# Substitutions in a minibinder against a Chloroflexota VOC domain-containing protein

The target was a VOC domain-containing protein from Chloroflexota, and the sequence used may represent a single domain of it. Its binding site combined strands bearing methionine, aromatic and polar side chains with a glutamate-rich helix and neighbouring loops.

Target sequence: MNDNKPTPLPKELFNNFVQIGVVVADLDKATHYLTEIFGIGPFRVIDWPPEGRADIQKFYYGEPGNFTARMAFTELGPVELELIQPVEGNSIWADFLREHGGGIHHLRFNVDEMEPIQEHLAQNGIVPAQHGSGIRPGTMWMNFASEEKVGFVIEIMKVLPGTNGRTPQIVDGKVIE

Starting sequence of the 68-residue helical minibinder: SEEREAFAEFYALMSYLTLRASGEIKGEVDREKLEEFREELLELLRSGEATPAEIAKNFQEYRERLLE

Folding the sequences together gives this model.
């Protein structure tokens, strides 16, 4: 069988690196330690999905997801630091915690179009492991099963035009601009 | 409204990407089918026949239209 020769994605698609995601077993301990020892913080803490968000969709390997998490966000220089404590259900975060005990999980890149990236990665054997709605209505994120090939999970996120792509503040399930 | 149009685009795209993630759709995006589905969702929202929450709650049923 003659294998196809892949054409690389344009380098520019990954110019907008915006977030490091970290999976932790105990969010309270991790945020306390980062704040008290390193001065990293303060953290904004939410439950994900936020309460009252019936519009949020989530998927684990293409199937409807049942996962929940606690999340904490802060600025880490030019990027957002996201800590994720898995709570319920099947998730790549829970898988990572079980397999590795925690640690740096993903790098997130904001992108204009998701379809060409998903199509190209699928043709090269890299499938989405988890995807869903973002906290800001009308946004979506996708985590690829890339860890065994490149050492971390690649996450892409489609953001609304004219927004900065950072996690907004949430009060009673509503985004505060 | 612009909000209905944005929501219809969001759910149409999410449905398509989900079907690709599950392996039920392969290859390049079928733009015509995606646009037809987006218009169908928009019509449901404009008529008041469905709300965004109802579309989300019945996501699997609506997305199967992309397999036809």
């Amino acid at each position: 069988m003659n294998d196809n020769k892949p054409t690389p994605l344009p380098k520019e698609l990954f110019n907008n690196f915006v977030q490091i995601g970290v999976v932790v077993a105990d969010l309270d301990k991790a945020t306390h330690y980062l704040t008290e020892i390193f001065g990293i913080g303060p953290f904004r803490v939410i439950d994900w999905p936020p309460e009252g968000r019936a519009d949020i969709q989530k998927f684990y390997y293409g199937e409807p997801g049942n996962f929940t998490a606690r999340m904490a966000f802060t600025e880490l220089g030019p990027v957002e630091l996201e800590l994720i404590q898995p709570v319920e259900g099947n998730s790549i975060w829970a898988d990572f915690l079980r397999e590795h005990g925690g640690g740096i999980h993903h790098l997130r890149f904001n992108v204009d179009e998701m379809e060409p990236i998903q199509e190209h990665l699928a043709q090269n054997g890299i499938v989405p492991a988890q995807h869903g709605s973002g906290i800001r209505p009308g946004t979506m994120w996708m985590n690829f099963a890339s860890e065994e090939k490149v050492g971390f999970v690649i996450e892409i996120m489609k953001v609304l035009p004219g927004t900065n792509g950072r996690t907004p503040q949430i009060v009673d399930g509503k985004v505060i601009e | 409204s612009e909000e209905r149009e944005a929501f219809a685009e969001f759910y149409a795209l999410m449905s398509y990407l989900t079907l690709r993630a599950s392996g039920e759709i392969k290859g390049e995006v079928d733009r015509e089918k995606l646009e037809e589905f987006r218009e169908e969702l928009l019509e449901l929202l404009r008529s008041g026949e469905a709300t965004p929450a109802e579309i989300a709650k019945n996501f699997q049923e609506y997305r199967e239209r992309l397999l036809e």

All structures and binding effects described here were predicted computationally, and none was measured in an experiment. Each design was made from, and compared with, the best sequence up to that point, termed the parent sequence.

## Design 1: p.Leu13Ala, p.Gly27Leu, p.Lys57Ile

For p.Leu13Ala, p.Gly27Leu and p.Lys57Ile together, predicted binding deteriorated relative to the parent sequence. Leu13, in the binder's first helix, had rested against target Glu115, Met140 and Lys158, whereas binder Gly27 and Lys57 had made little or no contact. The variant could not be placed reliably on the target. Shortening the leucine may have removed useful nonpolar surface, but its effect was not isolated, and the substitutions were discarded.

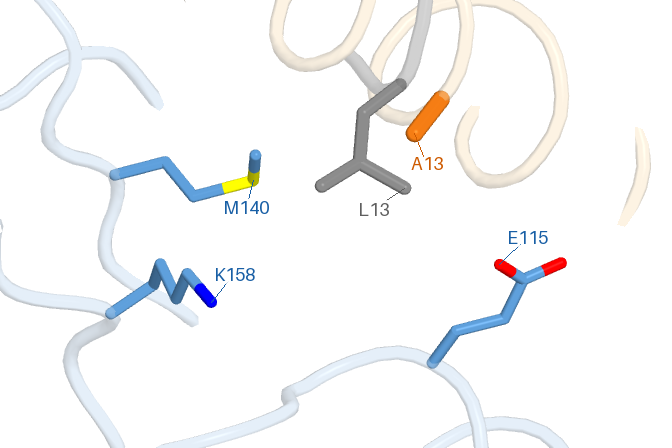
The p.Leu13Ala site, with the old side chain in gray, the new one in orange, and target Glu115, Met140 and Lys158 in blue. Each close-up shows one of several predicted models, with close polar atoms joined by dashes; only those that persist from model to model count as bonds in the text.

## Design 2: p.Leu17Ala, p.Arg20Val, p.Ala21Lys

With p.Leu17Ala, p.Arg20Val and p.Ala21Lys, the binder was predicted to hold the target less firmly. Along its first helix, Leu17 had contacted target Met114, Glu115 and Met142, Arg20 had lain against target Gln118 and Glu119, and Ala21 had met target Pro128. No dependable binding mode emerged, perhaps because larger side chains were trimmed while a long, charged one replaced a methyl group. The parent sequence was retained.

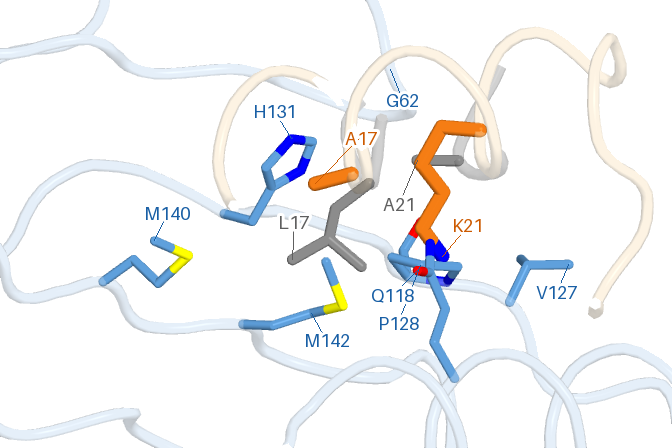
The p.Leu17Ala and p.Ala21Lys substitutions overlaid on the parent pose, near target Gln118, Pro128, His131 and Met142.

## Design 3: p.Leu17Ile

With p.Leu17Ile introduced, the computed affinity for the target fell. Binder Leu17 had combined side-chain packing with a backbone hydrogen bond to target Gln118, but the variant's placement was too uncertain to assign contacts. Isoleucine is similarly hydrophobic but branches closer to the backbone, a shape that may have fitted less well in this particular sequence. The parent sequence stood.

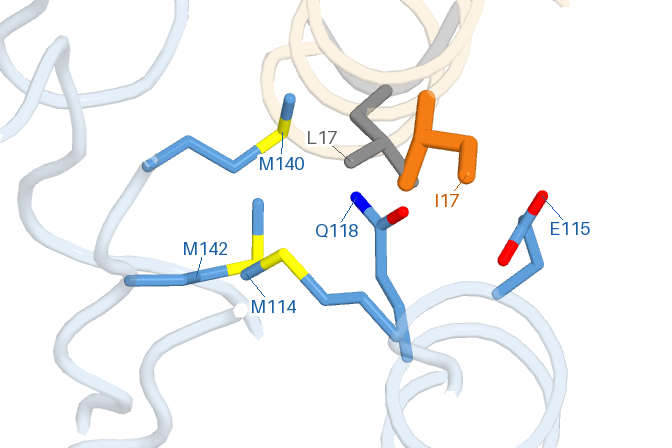
The p.Leu17Ile substitution overlaid on the parent pose, near target Met114, Glu115, Gln118 and Met142.

## Design 4: p.Ala21Ser, p.Val29Ile, p.Ala56Gln

Modelled binding deteriorated after p.Ala21Ser, p.Val29Ile and p.Ala56Gln. Binder Ala21 had touched target Pro128, and the backbone of Val29, in a binder loop, had hydrogen-bonded to target Glu119. Ala56, in the binder's third helix, had sat against target Asp55 with a backbone hydrogen bond to Gln57. The new complex was poorly defined. Larger, polar replacements for the alanines may have hindered close approach, and the design was dropped.

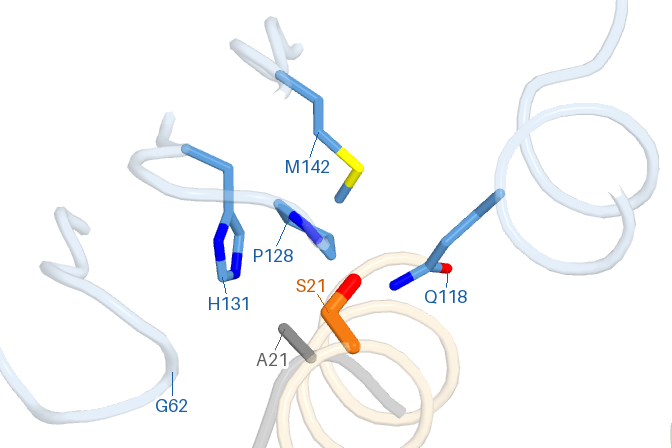
The p.Ala21Ser substitution overlaid on the parent pose, near target Gly62, Gln118, Pro128 and His131.

## Design 5: p.Leu17Ile, p.Glu28Pro, p.Ala53Glu

With p.Leu17Ile, p.Glu28Pro and p.Ala53Glu, the binder was predicted to hold the target more firmly, and all three were carried forward. Binder Ile17 kept the contacts with target Met114 and Met142 and the backbone hydrogen bond, while exchanging packing against target Glu115 for Gln118 and His131. Binder Pro28, like the glutamate before it, only grazed target Glu119, and binder Glu53 found no consistent partner.

Elsewhere, binder Met14 reached target Gln57, binder Val29 reached target Glu115, and binder Arg31 formed a salt bridge with target Glu113. Because p.Leu17Ile alone had been unfavorable, the gain appeared to require at least one of its companions. Proline may have stiffened the loop and positioned its neighbours, although this was not tested separately.

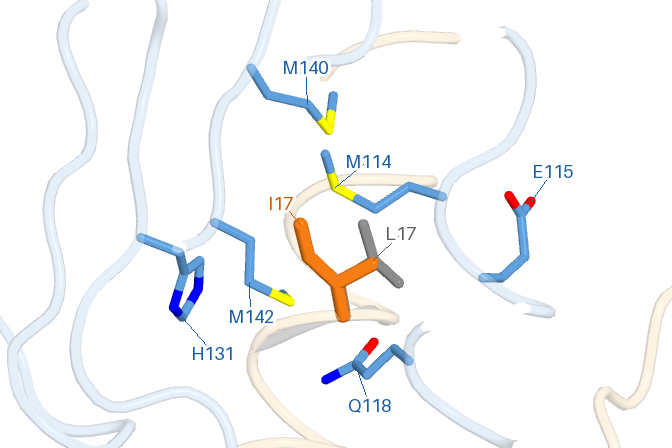
The p.Leu17Ile site with target Met114, Gln118, His131 and Met142.

## Design 6: p.Ala21Leu, p.Arg31Phe

With p.Ala21Leu and p.Arg31Phe introduced, predicted affinity fell sharply. Binder Ala21 had adjoined target Pro128, and Arg31, in the binder's second helix, had paired with target Glu113 and Glu115. No reliable arrangement was obtained. Phenylalanine cannot form salt bridges and leucine needs more room than alanine, so either could have contributed. Neither was kept.

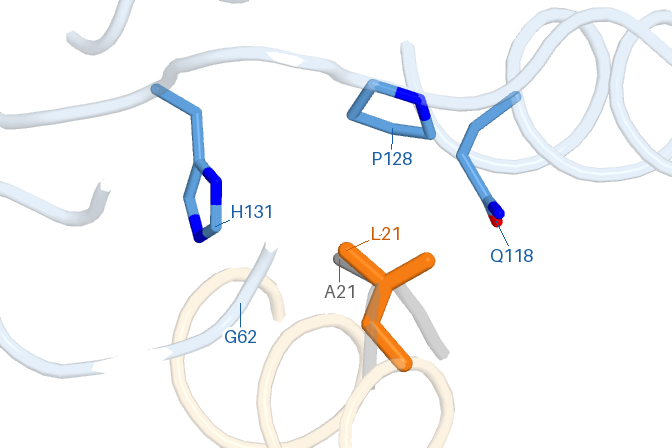
The p.Ala21Leu site with target Gly62, Gln118, Pro128 and His131.

## Design 7: p.Tyr11His, p.Met14Phe, p.Ala21Leu

For p.Tyr11His, p.Met14Phe and p.Ala21Leu, computed binding deteriorated greatly, leaving the parent sequence in place. Binder Tyr11 had hydrogen-bonded to the backbone of target Asp55 and leaned on Gln57, while binder Met14 had fitted among target Gln57, Phe59, Gly132 and Met140. The variant had no well-defined position. A rigid ring at position 14, a shorter reach at 11 and added bulk at 21 were all plausible causes.

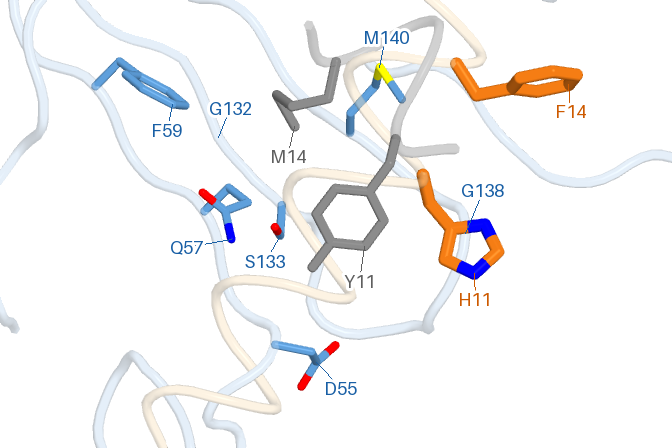
The p.Met14Phe and p.Tyr11His substitutions overlaid on the parent pose, near target Asp55, Gln57, Phe59 and Met140.

## Design 8: p.Leu13Ile, p.Phe59Met

With p.Leu13Ile and p.Phe59Met, the modelled binder held the target more firmly, and this became the parent sequence. Binder Ile13 retained the leucine's partners and added target Met114. Binder Met59 lay against target Gln57 and Phe59, as its predecessor had. Contacts were also lost, between binder Met14 and target Met140, binder Ala21 and target Pro128, and binder Arg31 and target Glu115. The contacts therefore did not clearly explain the gain, and neither substitution could be credited alone.

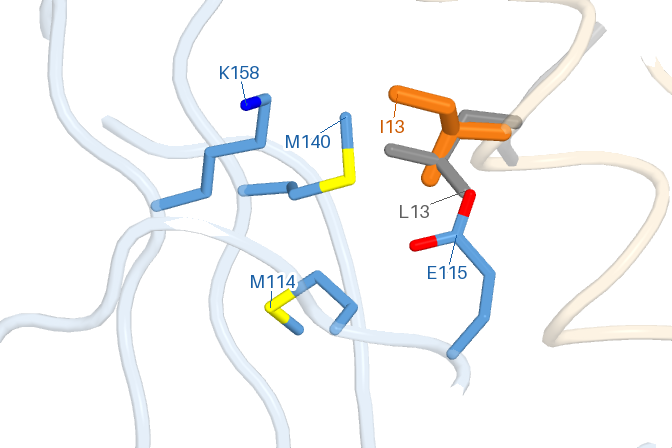
The p.Leu13Ile site with target Met114, Glu115, Met140 and Lys158.

## Design 9: p.Phe10Ile

With p.Phe10Ile introduced, expected affinity dropped steeply. The ring of Phe10, in the binder's first helix, had covered target Gly138 and Met140, and the variant could not be positioned with confidence. A flat ring can lie close against glycine and also pairs well with methionine, roles the shorter, branched isoleucine probably could not fill. Phenylalanine was retained.

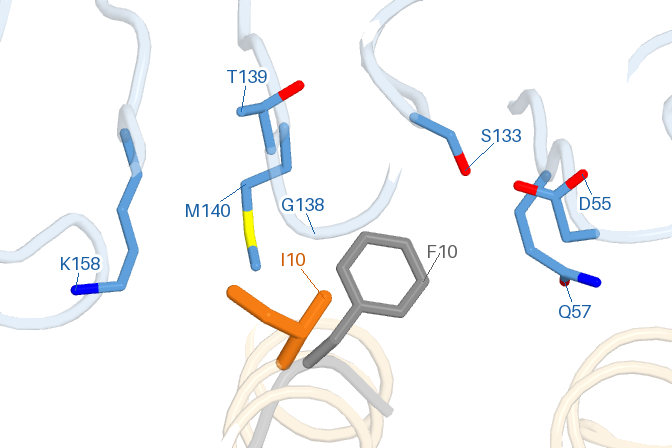
The p.Phe10Ile site with target Gln57, Ser133, Gly138 and Met140.

## Design 10: p.Ala21Leu

For p.Ala21Leu alone, predicted binding deteriorated severely. Binder Ala21 had only brushed target Tyr61, Gly62, Gln118, Pro128 and His131, and the leucine variant gave no trustworthy complex. Light contact with such an array of neighbours suggested a confined space that leucine would overfill. Alanine stayed, consistent with the poorer predictions for every design that had replaced it.

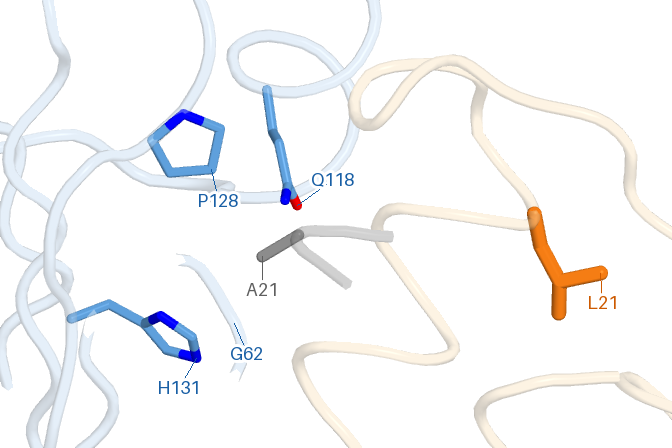
The p.Ala21Leu substitution overlaid on the parent pose, near target Gly62, Gln118, Pro128 and His131.

## Design 11: p.Leu34Tyr, p.Ala56Lys

With p.Leu34Tyr and p.Ala56Lys, the binder was predicted to hold the target far less firmly. In its second helix, Tyr34 hydrogen-bonded to target Glu115, where leucine had simply packed. Binder Lys56, however, lost the backbone hydrogen bond to target Gln57 and made no stable contact. The binder shifted, separating its Tyr11 from target Asp55 and Gln57, and its Met14 from target Gln57. The new hydrogen bond apparently could not offset these losses, and both substitutions were discarded.

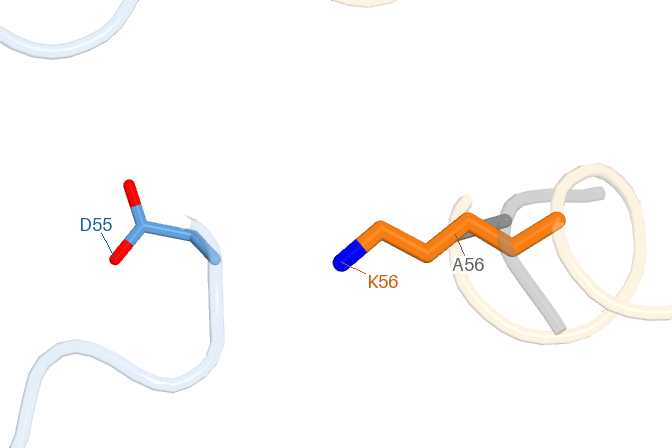
The p.Ala56Lys site near target Asp55, with the parent binder overlaid on the new pose.

## Design 12: p.Ser22Arg

With p.Ser22Arg introduced, computed affinity rose, and the substitution was carried forward. Ser22, in the binder's first helix, had merely rested against target Gly62. Arginine preserved that contact, hydrogen-bonded to the glycine's backbone and formed a salt bridge with target Glu63. Its length and positive charge probably suited this loop, which offered both a backbone acceptor and an acidic side chain.

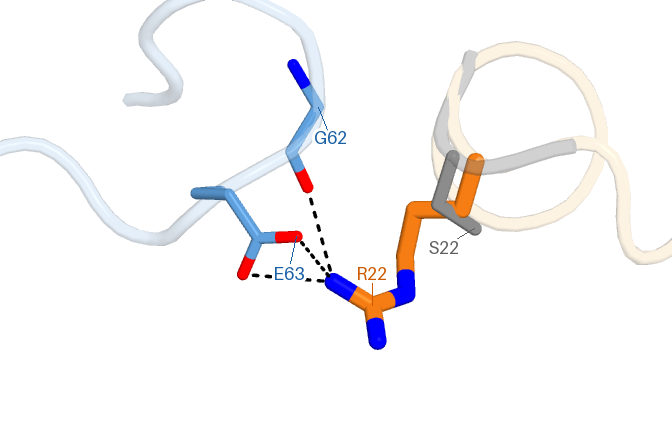
The p.Ser22Arg site with target Gly62 and Glu63.

## Design 13: p.Glu9Gln, p.Arg31Lys, p.Ala56Arg

Relative to the parent sequence, modelled binding deteriorated greatly with p.Glu9Gln, p.Arg31Lys and p.Ala56Arg. Binder Glu9 and Arg31 had formed salt bridges with target Lys158 and Glu113, respectively, and binder Ala56 had nestled beside target Asp55 and Gln57. The new contacts could not be established. Removing a charge, shortening a basic side chain or crowding position 56 could each have been responsible, and the set was rejected.

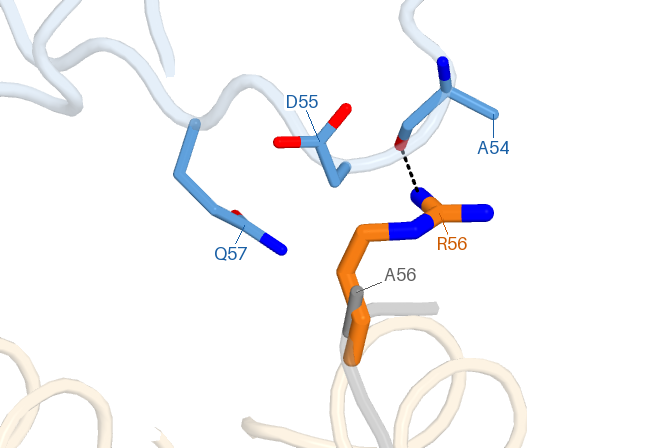
The p.Ala56Arg site with target Ala54, Asp55 and Gln57.

## Design 14: p.Met14Gln

With p.Met14Gln, the binder was expected to hold the target much less firmly. Binder Met14 had lain against target Gln57 and Gly132, whereas the variant's position was uncertain. Glutamine is similar in length, but burying its amide against the target's strands probably cost favorable interactions with water. Methionine was retained.

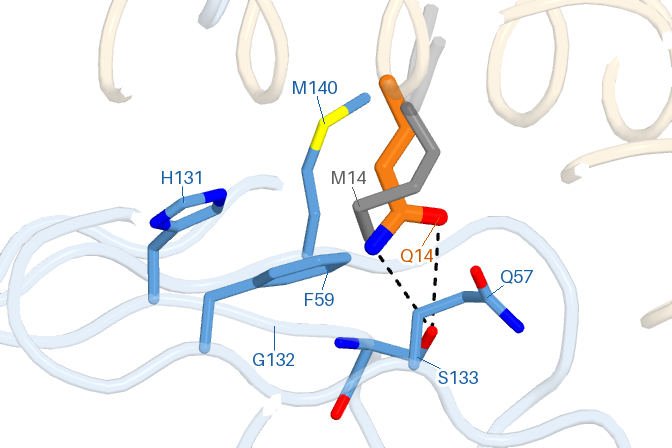
The p.Met14Gln site with target Gln57, Phe59, Gly132 and Met140.

## Design 15: p.Thr18Ser, p.Arg20Lys, p.Ala56Ser

With p.Thr18Ser, p.Arg20Lys and p.Ala56Ser introduced, predicted affinity fell sharply. Binder Thr18 had packed against target Phe59 and His131 and hydrogen-bonded to the latter. Binder Arg20 had contacted target Gln118 and Glu119, and binder Ala56 had met target Asp55 and Gln57. No dependable complex resulted. Although conservative, the substitutions removed a methyl group, replaced a broad guanidinium group and added a hydroxyl, any of which might have disturbed the fit. None was kept.

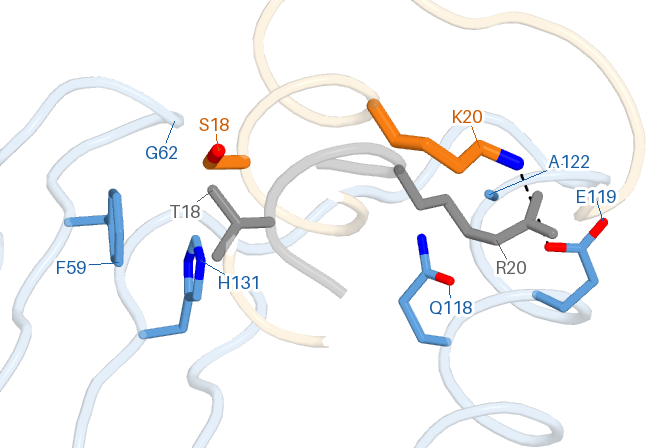
The p.Thr18Ser and p.Arg20Lys sites with target Phe59, Gln118, Glu119 and His131.

## Design 16: p.Met14Gln, p.Met59Phe

For p.Met14Gln with p.Met59Phe, computed binding deteriorated greatly, and the parent sequence was retained. Both binder methionines had contacted target Gln57, and the variant could not be placed reliably. Since p.Met14Gln alone had caused a large predicted loss, it was the likelier cause, and restoring the binder's original Phe59 did not rescue it.

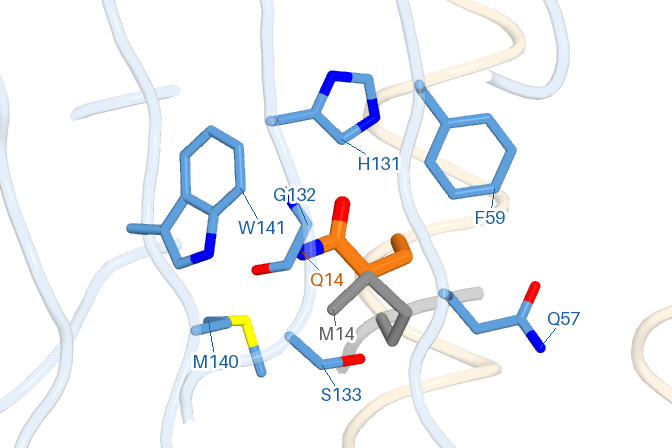
The p.Met14Gln site with target Gln57, Phe59, Gly132, Met140 and Trp141.

## The resulting sequence

Design 12 was the best overall and was predicted to bind far better than the starting sequence, with a confidently modelled interface. It carried p.Leu13Ile, p.Leu17Ile, p.Ser22Arg, p.Glu28Pro, p.Ala53Glu and p.Phe59Met.

Final sequence: SEEREAFAEFYAIMSYITLRARGEIKGPVDREKLEEFREELLELLRSGEATPEEIAKNMQEYRERLLE

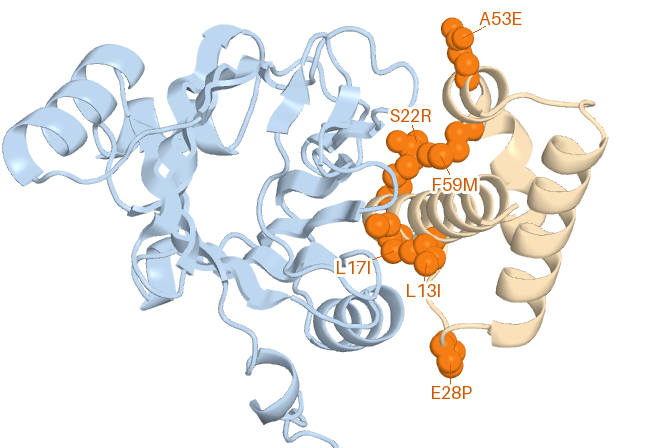
The whole final complex, with the target in pale blue, the binder in pale orange and side chains that differ from the start as orange spheres.

## What the predictions favored

The predictions favored a binder whose first helix presented a largely nonpolar face to the target's strands and adjoining helix. This face comprised aromatic Phe10, flexible Met14, aliphatic residues at 13 and 17, Thr18 against target His131, and a small alanine at 21. The isoleucines at 13 and 17 were favored as parts of combinations, and neither was shown to help alone.

Around this face, the preferred design matched charges, pairing binder Glu9 with target Lys158, binder Arg31 with target Glu113, and binder Arg22 with target Glu63. Only the last was tested in isolation. In the binder's third helix, small Ala56 and nonpolar Met59 lay beside target Gln57.

Single substitutions argued against isoleucine at binder position 10, a polar amide at 14 and bulk at 21. Combined substitutions suggested, less directly, avoiding anything larger than alanine at 56, trimming the side chains at 13, 17, 18 or 20, or disturbing the peripheral salt bridges.